The starting design was a 72-residue minibinder, modelled with its helix, strands and loops lying against a largely hydrophobic stretch of an Hsp20/alpha crystallin family protein from Kroppenstedtia.

Target sequence: MKKDSFDWSHVQGKVGGILSEKFWKELHQAFPRKGPDVDIYETDREGVIVVEIPGLSSPDDIQITLEPQNLIIQGEIPCGYPVSKERITWGERRFGRFKRRIQLPFHYSPDPIQASYKNGLLEIRLLKEAVGKEVEVHFEEESS

Starting binder: SIPEEQARKLESLLKSFGFTVQMKVEPSEEDPDEFIIYTKATDKNGRTVYLELRFNYDDGSPPIISYYYENQ

A model of the two together, with the target as the first chain:
Amino acid sequence: MKKDSFDWSHVQGKVGGILSEKFWKELHQAFPRKGPDVDIYETDREGVIVVEIPGLSSPDDIQITLEPQNLIIQGEIPCGYPVSKERITWGERRFGRFKRRIQLPFHYSPDPIQASYKNGLLEIRLLKEAVGKEVEVHFEEESS
Amino acid sequence: SIPEEQARKLESLLKSFGFTVQMKVEPSEEDPDEFIIYTKATDKNGRTVYLELRFNYDDGSPPIISYYYENQ
């Protein structure tokens, strides 16, 4: 056993202590993100949520639910290959049930809501709700 | 159940690296859709690391991982 590979004095260690680099790599591979990848961006007037879900074939494959501060997307990506799954000798694509609850960083109006799916991307456009407004103060002249 | 499946997967991984494992799965006090796997892992030399993996049922995000070593 090599002493220089080991330092017992640390209470909280970095990668490279008892847990090897290989362990950390395999841990991250064992617990991957299970839902679709999501980007959110904002313009002055809109909040836009972009969801990467390749392989949807019908509106019936996905359900979108909007809550005051959350977007919920859920559904199922069918495995549409003309062979049984046992004949897939290398599989990296996601198929099956998915669900994401996405916290929105903005407030939005309930109408309009635009959703479109193109090139494997689900795009949801929301009109941002105005928060706060300036109030003009009118000074009245006294009449004498 | 989903917590049991995740705990078995973590246990199997740790054992494959030579650790002896003790685990406890608890729901989060702050979020009903969240659970935490608390793990004590001891290697063949008696060195111990504690791992906490925080999962959310309703979110496809990877678990949040925290760890610390036992001071000896």

The binder's Gln6, Lys9, Leu10, Leu53, Phe55 and Pro63 surrounded target Phe31, while its Leu13, Leu14 and Phe17 met target Phe23. Binder Phe19 covered target Ile18 and Leu19, and binder Gly60 hydrogen-bonded backbone to backbone with target Lys34 and Gly35. However reasonable they look, all structures and binding effects here were computed, not measured.

## Variant 1: position 13

Isoleucine in place of Leu13 left predicted binding essentially unchanged from the start. This helix position kept its packing against target Phe23 and Leu27 but lost target Glu26, suggesting that the hydrophobic contacts sufficed. The starting design remained the current lead.

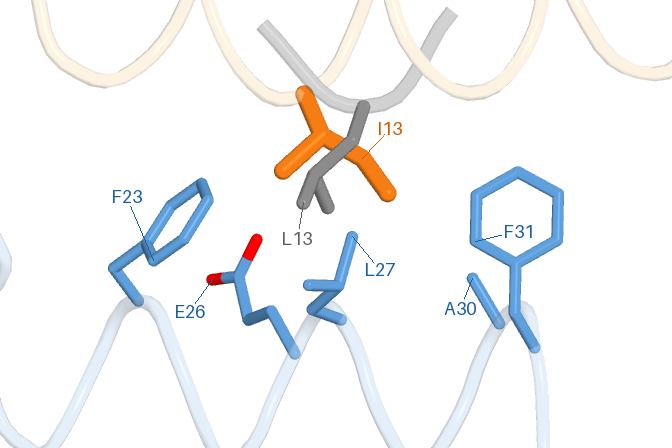
Isoleucine (orange) in place of Leu13 (gray), with target residues including Phe23, Glu26 and Leu27 in blue. Each close-up shows one of several predicted models, with close polar atoms joined by dashes; a bond that most other predictions lack is treated as absent in the text.

## Variant 2: positions 19, 65 and 69

Isoleucine in place of Phe19, leucine in place of Ile65 and tryptophan in place of Tyr69 were together predicted to weaken binding and were dropped. The original loop and strand residues had covered target Ile18, Leu19, Trp24 and Leu27. The variant could not be placed reliably on the target, so contacts cannot explain the loss.

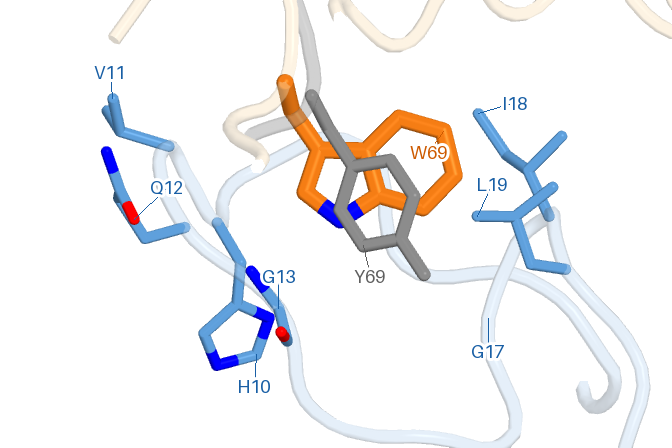
Tryptophan in place of Tyr69, overlaid on the earlier pose, with target Val11, Ile18 and Leu19.

## Variant 3: position 6

With serine in place of Gln6, predicted affinity held about level. Glutamine had reached from the helix to target Phe31, which the shorter serine only grazed, so that contact appeared dispensable. Glutamine stayed.

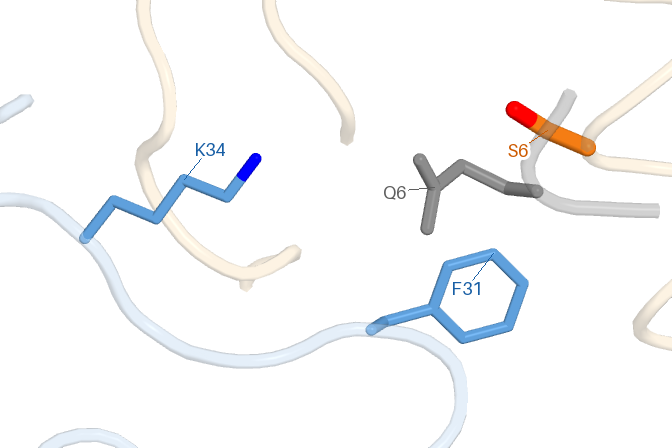
Serine in place of Gln6, with target Phe31 and Lys34.

## Variant 4: position 61

Aspartate in place of Ser61 was predicted to strengthen binding. The loop serine had hardly reached target Arg100. Aspartate packed against that arginine, formed a salt bridge with it and hydrogen-bonded to the backbone of target Arg101. A carboxylate can both pair with a positive charge and accept hydrogen bonds, which probably explains the gain. This became the current lead.

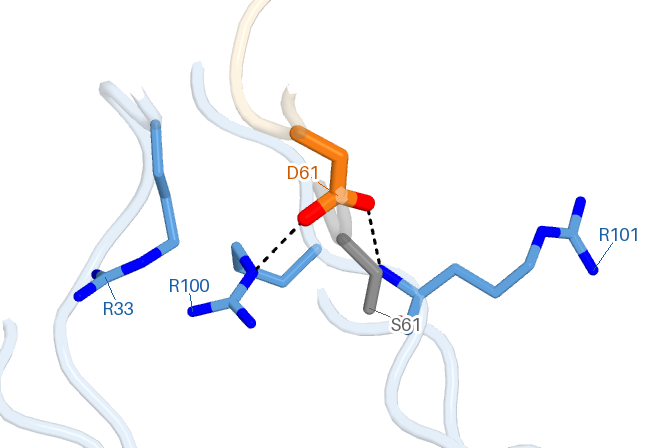
Aspartate in place of Ser61, with target Arg33, Arg100 and Arg101.

## Variant 5: positions 65, 69 and 70

With valine in place of Ile65, alanine in place of Tyr69 and asparagine in place of Glu70, predicted affinity rose, and all three were kept. On the fourth strand, valine retained target Trp24 and exchanged target Leu27 for Phe6 and Trp8. Alanine gave up most of tyrosine's packing on target Val15 and Ile18, and position 70 made no lasting contact either way.

The binder also shifted, bringing its Asp58 against target Phe98 and letting its Arg47 and Asp59 hydrogen-bond to the backbones of target Gly17 and Arg97, respectively. Smaller side chains may have allowed this reseating.

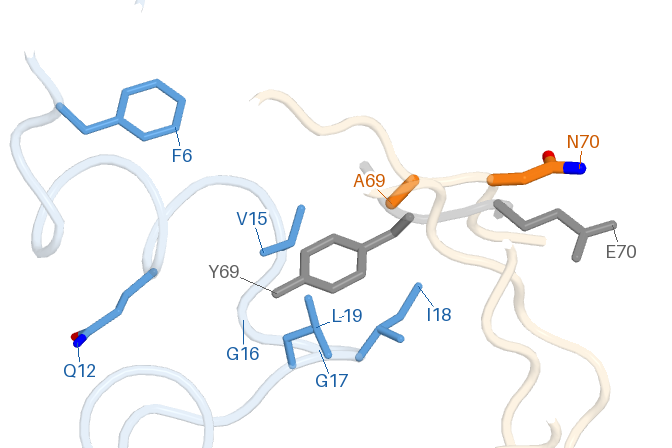
Alanine in place of Tyr69 and asparagine in place of Glu70, with target Val15, Gly17 and Ile18.

## Variant 6: positions 56, 59 and 66

Combining methionine in place of Asn56, alanine in place of Asp59 and asparagine in place of Ser66 reduced predicted binding. Methionine reached target Arg97 and asparagine brushed target Arg101, but position 59 lost its backbone bonds to target Arg97 and Lys99. In the shifted pose, binder Asp58 lost its salt bridge to target Arg97, and binder Arg54 approached the like-charged target Arg101. Loosening the loop plausibly outweighed the new packing, and the current lead stood.

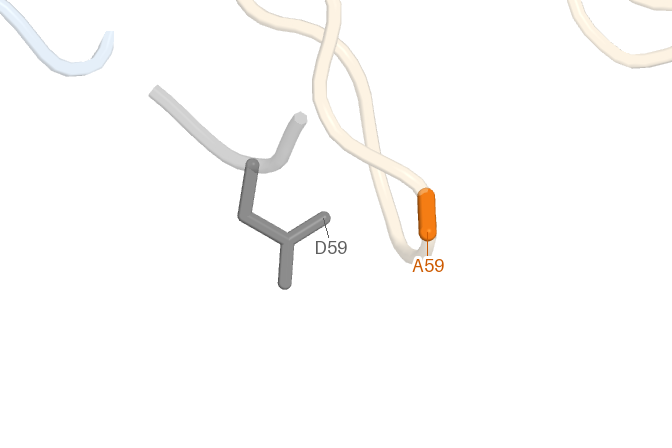
Alanine in place of Asp59, with the old binder overlaid on the new pose and no target residue near enough to draw.

## Variant 7: position 67

Alanine in place of Tyr67 made little difference to predicted binding and was not adopted here. The strand tyrosine had rested on target Val11, Lys14 and Val15. Alanine met target Val15 and Trp24, and binder Val49 also reached Val15, perhaps compensating for the missing ring.

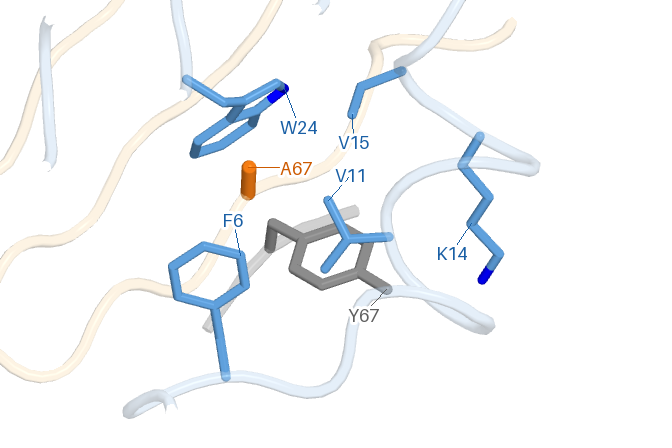
Alanine in place of Tyr67, with target Val11, Lys14, Val15 and Trp24.

## Variant 8: positions 6, 17 and 62

Serine in place of Gln6, histidine in place of Phe17 and glycine in place of Pro62 were predicted to destabilize the complex greatly, and the set was discarded. Histidine gained a hydrogen bond to target Glu26, but glycine lost proline's packing on target Arg33, and neighbouring binder Asp61 lost packing on target Arg100 and its bond to Arg101. Since the serine had been tolerated alone, one possible cause was a floppier loop without proline's ring.

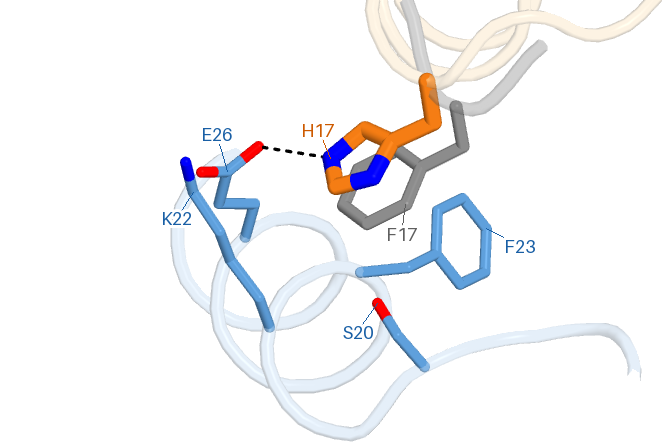
Histidine in place of Phe17, with target Lys22, Phe23 and Glu26.

## Variant 9: positions 17, 58 and 67

A variant with histidine in place of Phe17, valine in place of Asp58 and alanine in place of Tyr67 outperformed the current lead in silico and took its place. Histidine preserved ring packing on target Lys22 and Phe23 while hydrogen-bonding to target Glu26, a sensible match for a partly polar patch. Valine still lay against target Arg97 and Phe98, without the salt bridge. Alanine made only glancing contacts, while binder Val49 and Leu51 gained packing on target Val15 and Leu19, respectively. No single replacement can take the credit.

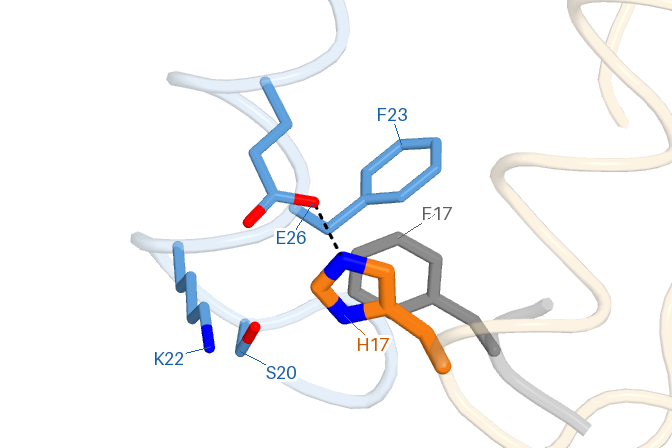
Histidine in place of Phe17, with target Ser20, Lys22, Phe23 and Glu26.

## Variant 10: positions 6, 59 and 62

With serine in place of Gln6, alanine in place of Asp59 and glycine in place of Pro62, predicted affinity fell sharply, so none was kept. Their packing on target Phe31, Arg33, Lys34 and Phe98 faded, and position 59 lost its backbone bond to target Lys99. Alanine can make that same backbone bond, so its loss suggests an altered loop shape.

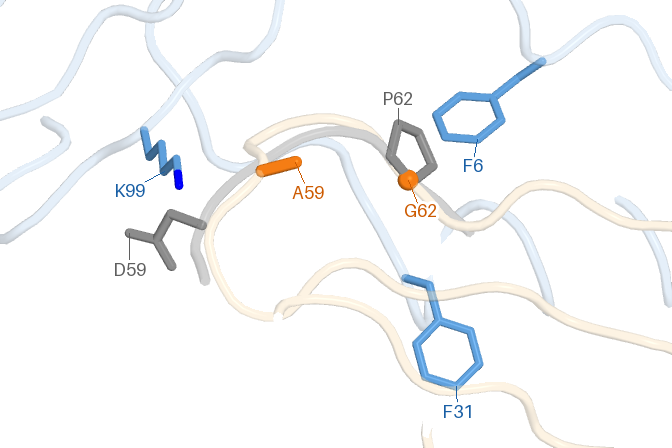
Alanine in place of Asp59 and glycine in place of Pro62, with target Phe6, Phe31 and Lys99 and the old binder overlaid on the new pose.

## Variant 11: positions 10, 13 and 63

Tryptophan in place of Leu10, phenylalanine in place of Leu13 and isoleucine in place of Pro63 underperformed badly in silico and were dropped. The aromatics touched more of the target helix, but position 63 left target Phe31 for Arg33 and Lys34. The binder moved, breaking the salt bridge from its Asp33 to target Lys99 and bringing its Glu30 near target Glu67. The added bulk may have disturbed an already snug fit.

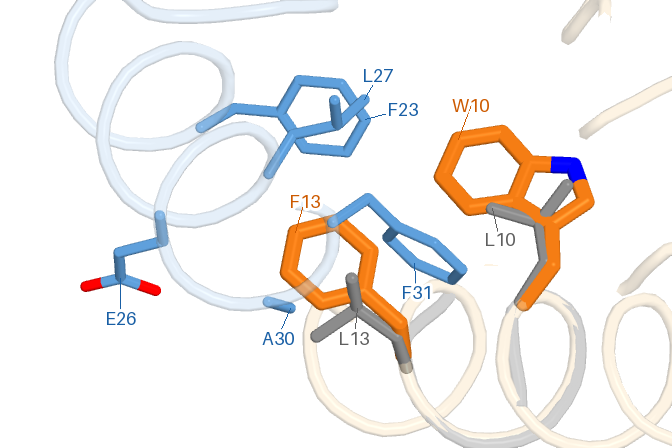
Tryptophan in place of Leu10 and phenylalanine in place of Leu13, with target Phe23, Leu27 and Phe31 and the old binder overlaid on the new pose.

## Variant 12: positions 19, 47 and 59

Isoleucine in place of Phe19, lysine in place of Arg47 and glutamate in place of Asp59 were predicted to weaken binding substantially. Isoleucine lost target Leu19, lysine lost target Ile18, and glutamate lost the backbone bond to target Lys99. Every charge was conserved, so side-chain length and shape probably mattered. The current lead stayed.

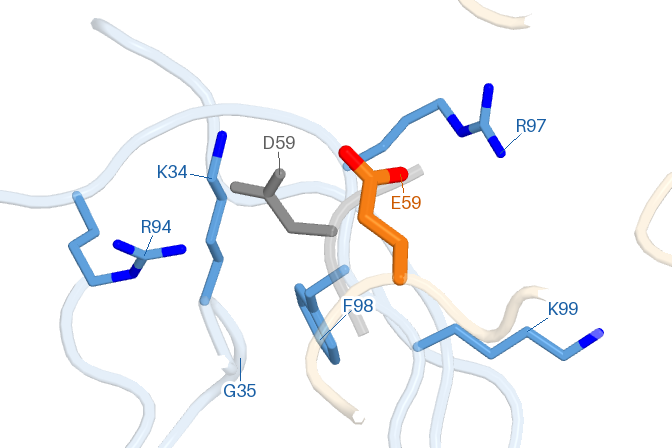
Glutamate in place of Asp59, with target Lys34, Arg97, Phe98 and Lys99.

## Variant 13: positions 33, 47 and 55

With serine in place of Asp33, serine in place of Arg47 and tyrosine in place of Phe55, predicted binding was much reduced, and the variant was set aside. Positions 47 and 55 still met target Ile18 and Phe31, but loop position 33 lost its salt bridges to target Arg97 and Lys99. That is the most visible explanation, though adding a hydroxyl to a hydrophobic site could also have cost something.

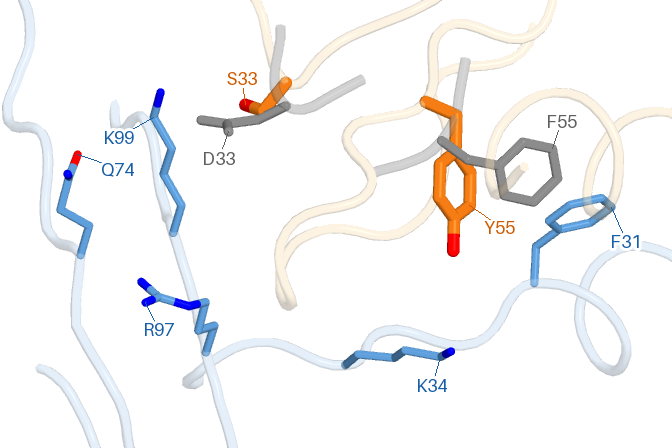
Serine in place of Asp33 and tyrosine in place of Phe55, with target Phe31, Arg97 and Lys99.

## Variant 14: position 61

Tyrosine in place of Asp61 was predicted to destabilize the complex severely. The interactions with target Arg100 and Arg101 vanished, and the ring merely skimmed target Pro32. Binder Asp59 also let go of target Lys34 and Lys99, suggesting that Asp61 anchored the surrounding loop. Aspartate was retained.

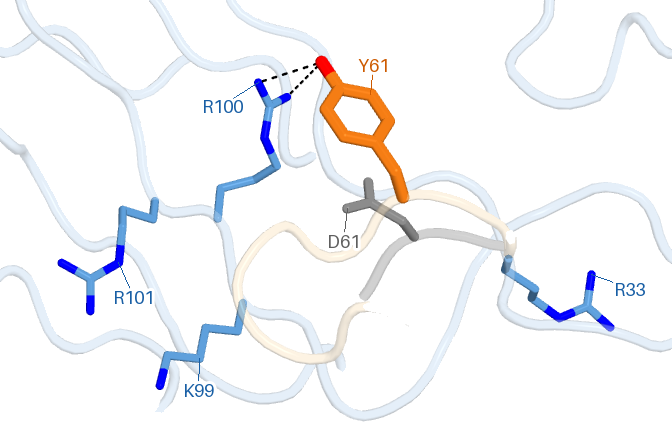
Tyrosine in place of Asp61, with target Arg33, Lys99, Arg100 and Arg101.

## Variant 15: positions 9, 58 and 61

Tryptophan in place of Lys9, tyrosine in place of Val58 and alanine in place of Asp61 sent predicted affinity steeply down. Both aromatics found packing partners, but position 9 lost its hydrogen bond to the backbone of target Ala30. Alanine made no stable contact, and binder Asp59 again lost target Lys34 and Lys99, consistent with a need for the carboxylate at 61. None was carried forward.

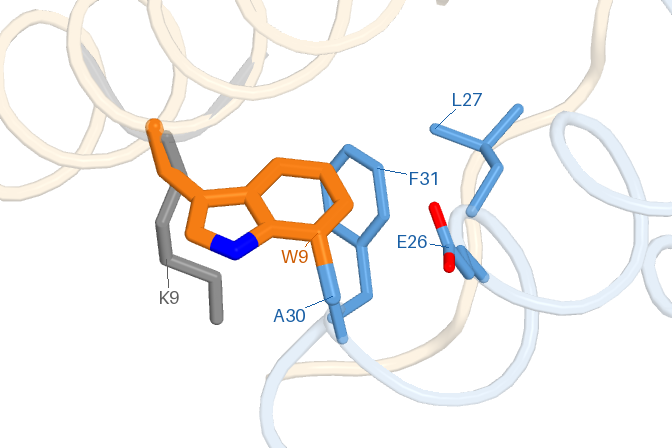
Tryptophan in place of Lys9, with target Leu27, Ala30 and Phe31 and the old binder overlaid on the new pose.

## Variant 16: positions 6, 9 and 31

Methionine in place of Gln6, arginine in place of Lys9 and asparagine in place of Asp31 underperformed the current lead by a wide margin in silico. Both helix positions still met target Phe31, but arginine sat near the positive target Lys34. Asparagine could not keep the salt bridge to target Lys99, and binder Asp33 lost its own bridge to that lysine. Poorer charge matching is a likely reason.

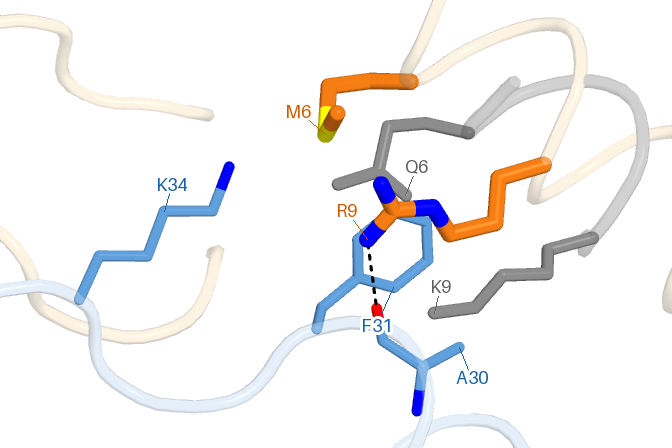
Arginine in place of Lys9 and methionine in place of Gln6, with target Ala30, Phe31 and Lys34.

## The resulting design

Variant 9 was the best overall, with predicted binding far better than the start's. It carried the replacements His17, Val58, Asp61, Val65, Ala67, Ala69 and Asn70.

Final binder: SIPEEQARKLESLLKSHGFTVQMKVEPSEEDPDEFIIYTKATDKNGRTVYLELRFNYVDGDPPIVSAYANNQ

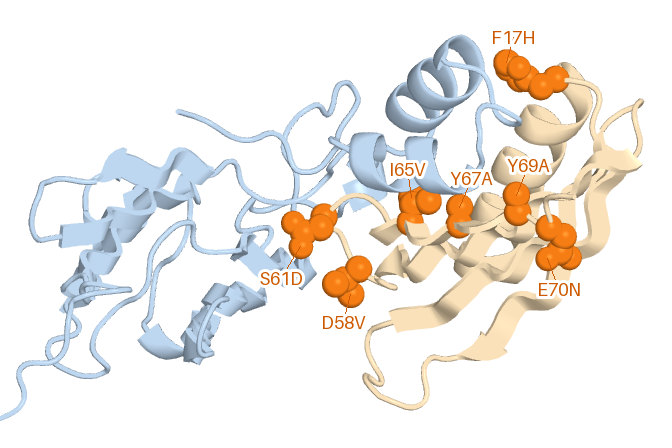
The final complex, with the target pale blue, the binder pale orange and side chains differing from the start as orange spheres.

The predictions favored a binder that combined hydrophobic packing with acidic loops. Binder Leu10, Leu53, Phe55 and Pro63 enclosed target Phe31, while binder Leu13 and Leu14 covered target Phe23, with His17 offering a polar ring to target Glu26. Binder Phe19, Val49 and Leu51 covered target Leu19. Small side chains at binder positions 65, 67 and 69 were favored, though only in combinations.

The clearest single preference was aspartate at binder position 61, facing target Arg100. Evidence from combined replacements also favored keeping binder Asp31 and Asp33 opposite the target's basic Arg97 and Lys99 patch, and binder Asp59 and Pro62 in the loop that bonded to the target's backbone. The predictions argued against removing those charges, making that loop more flexible, or crowding the helix face with large aromatics, even when they touched more of the target.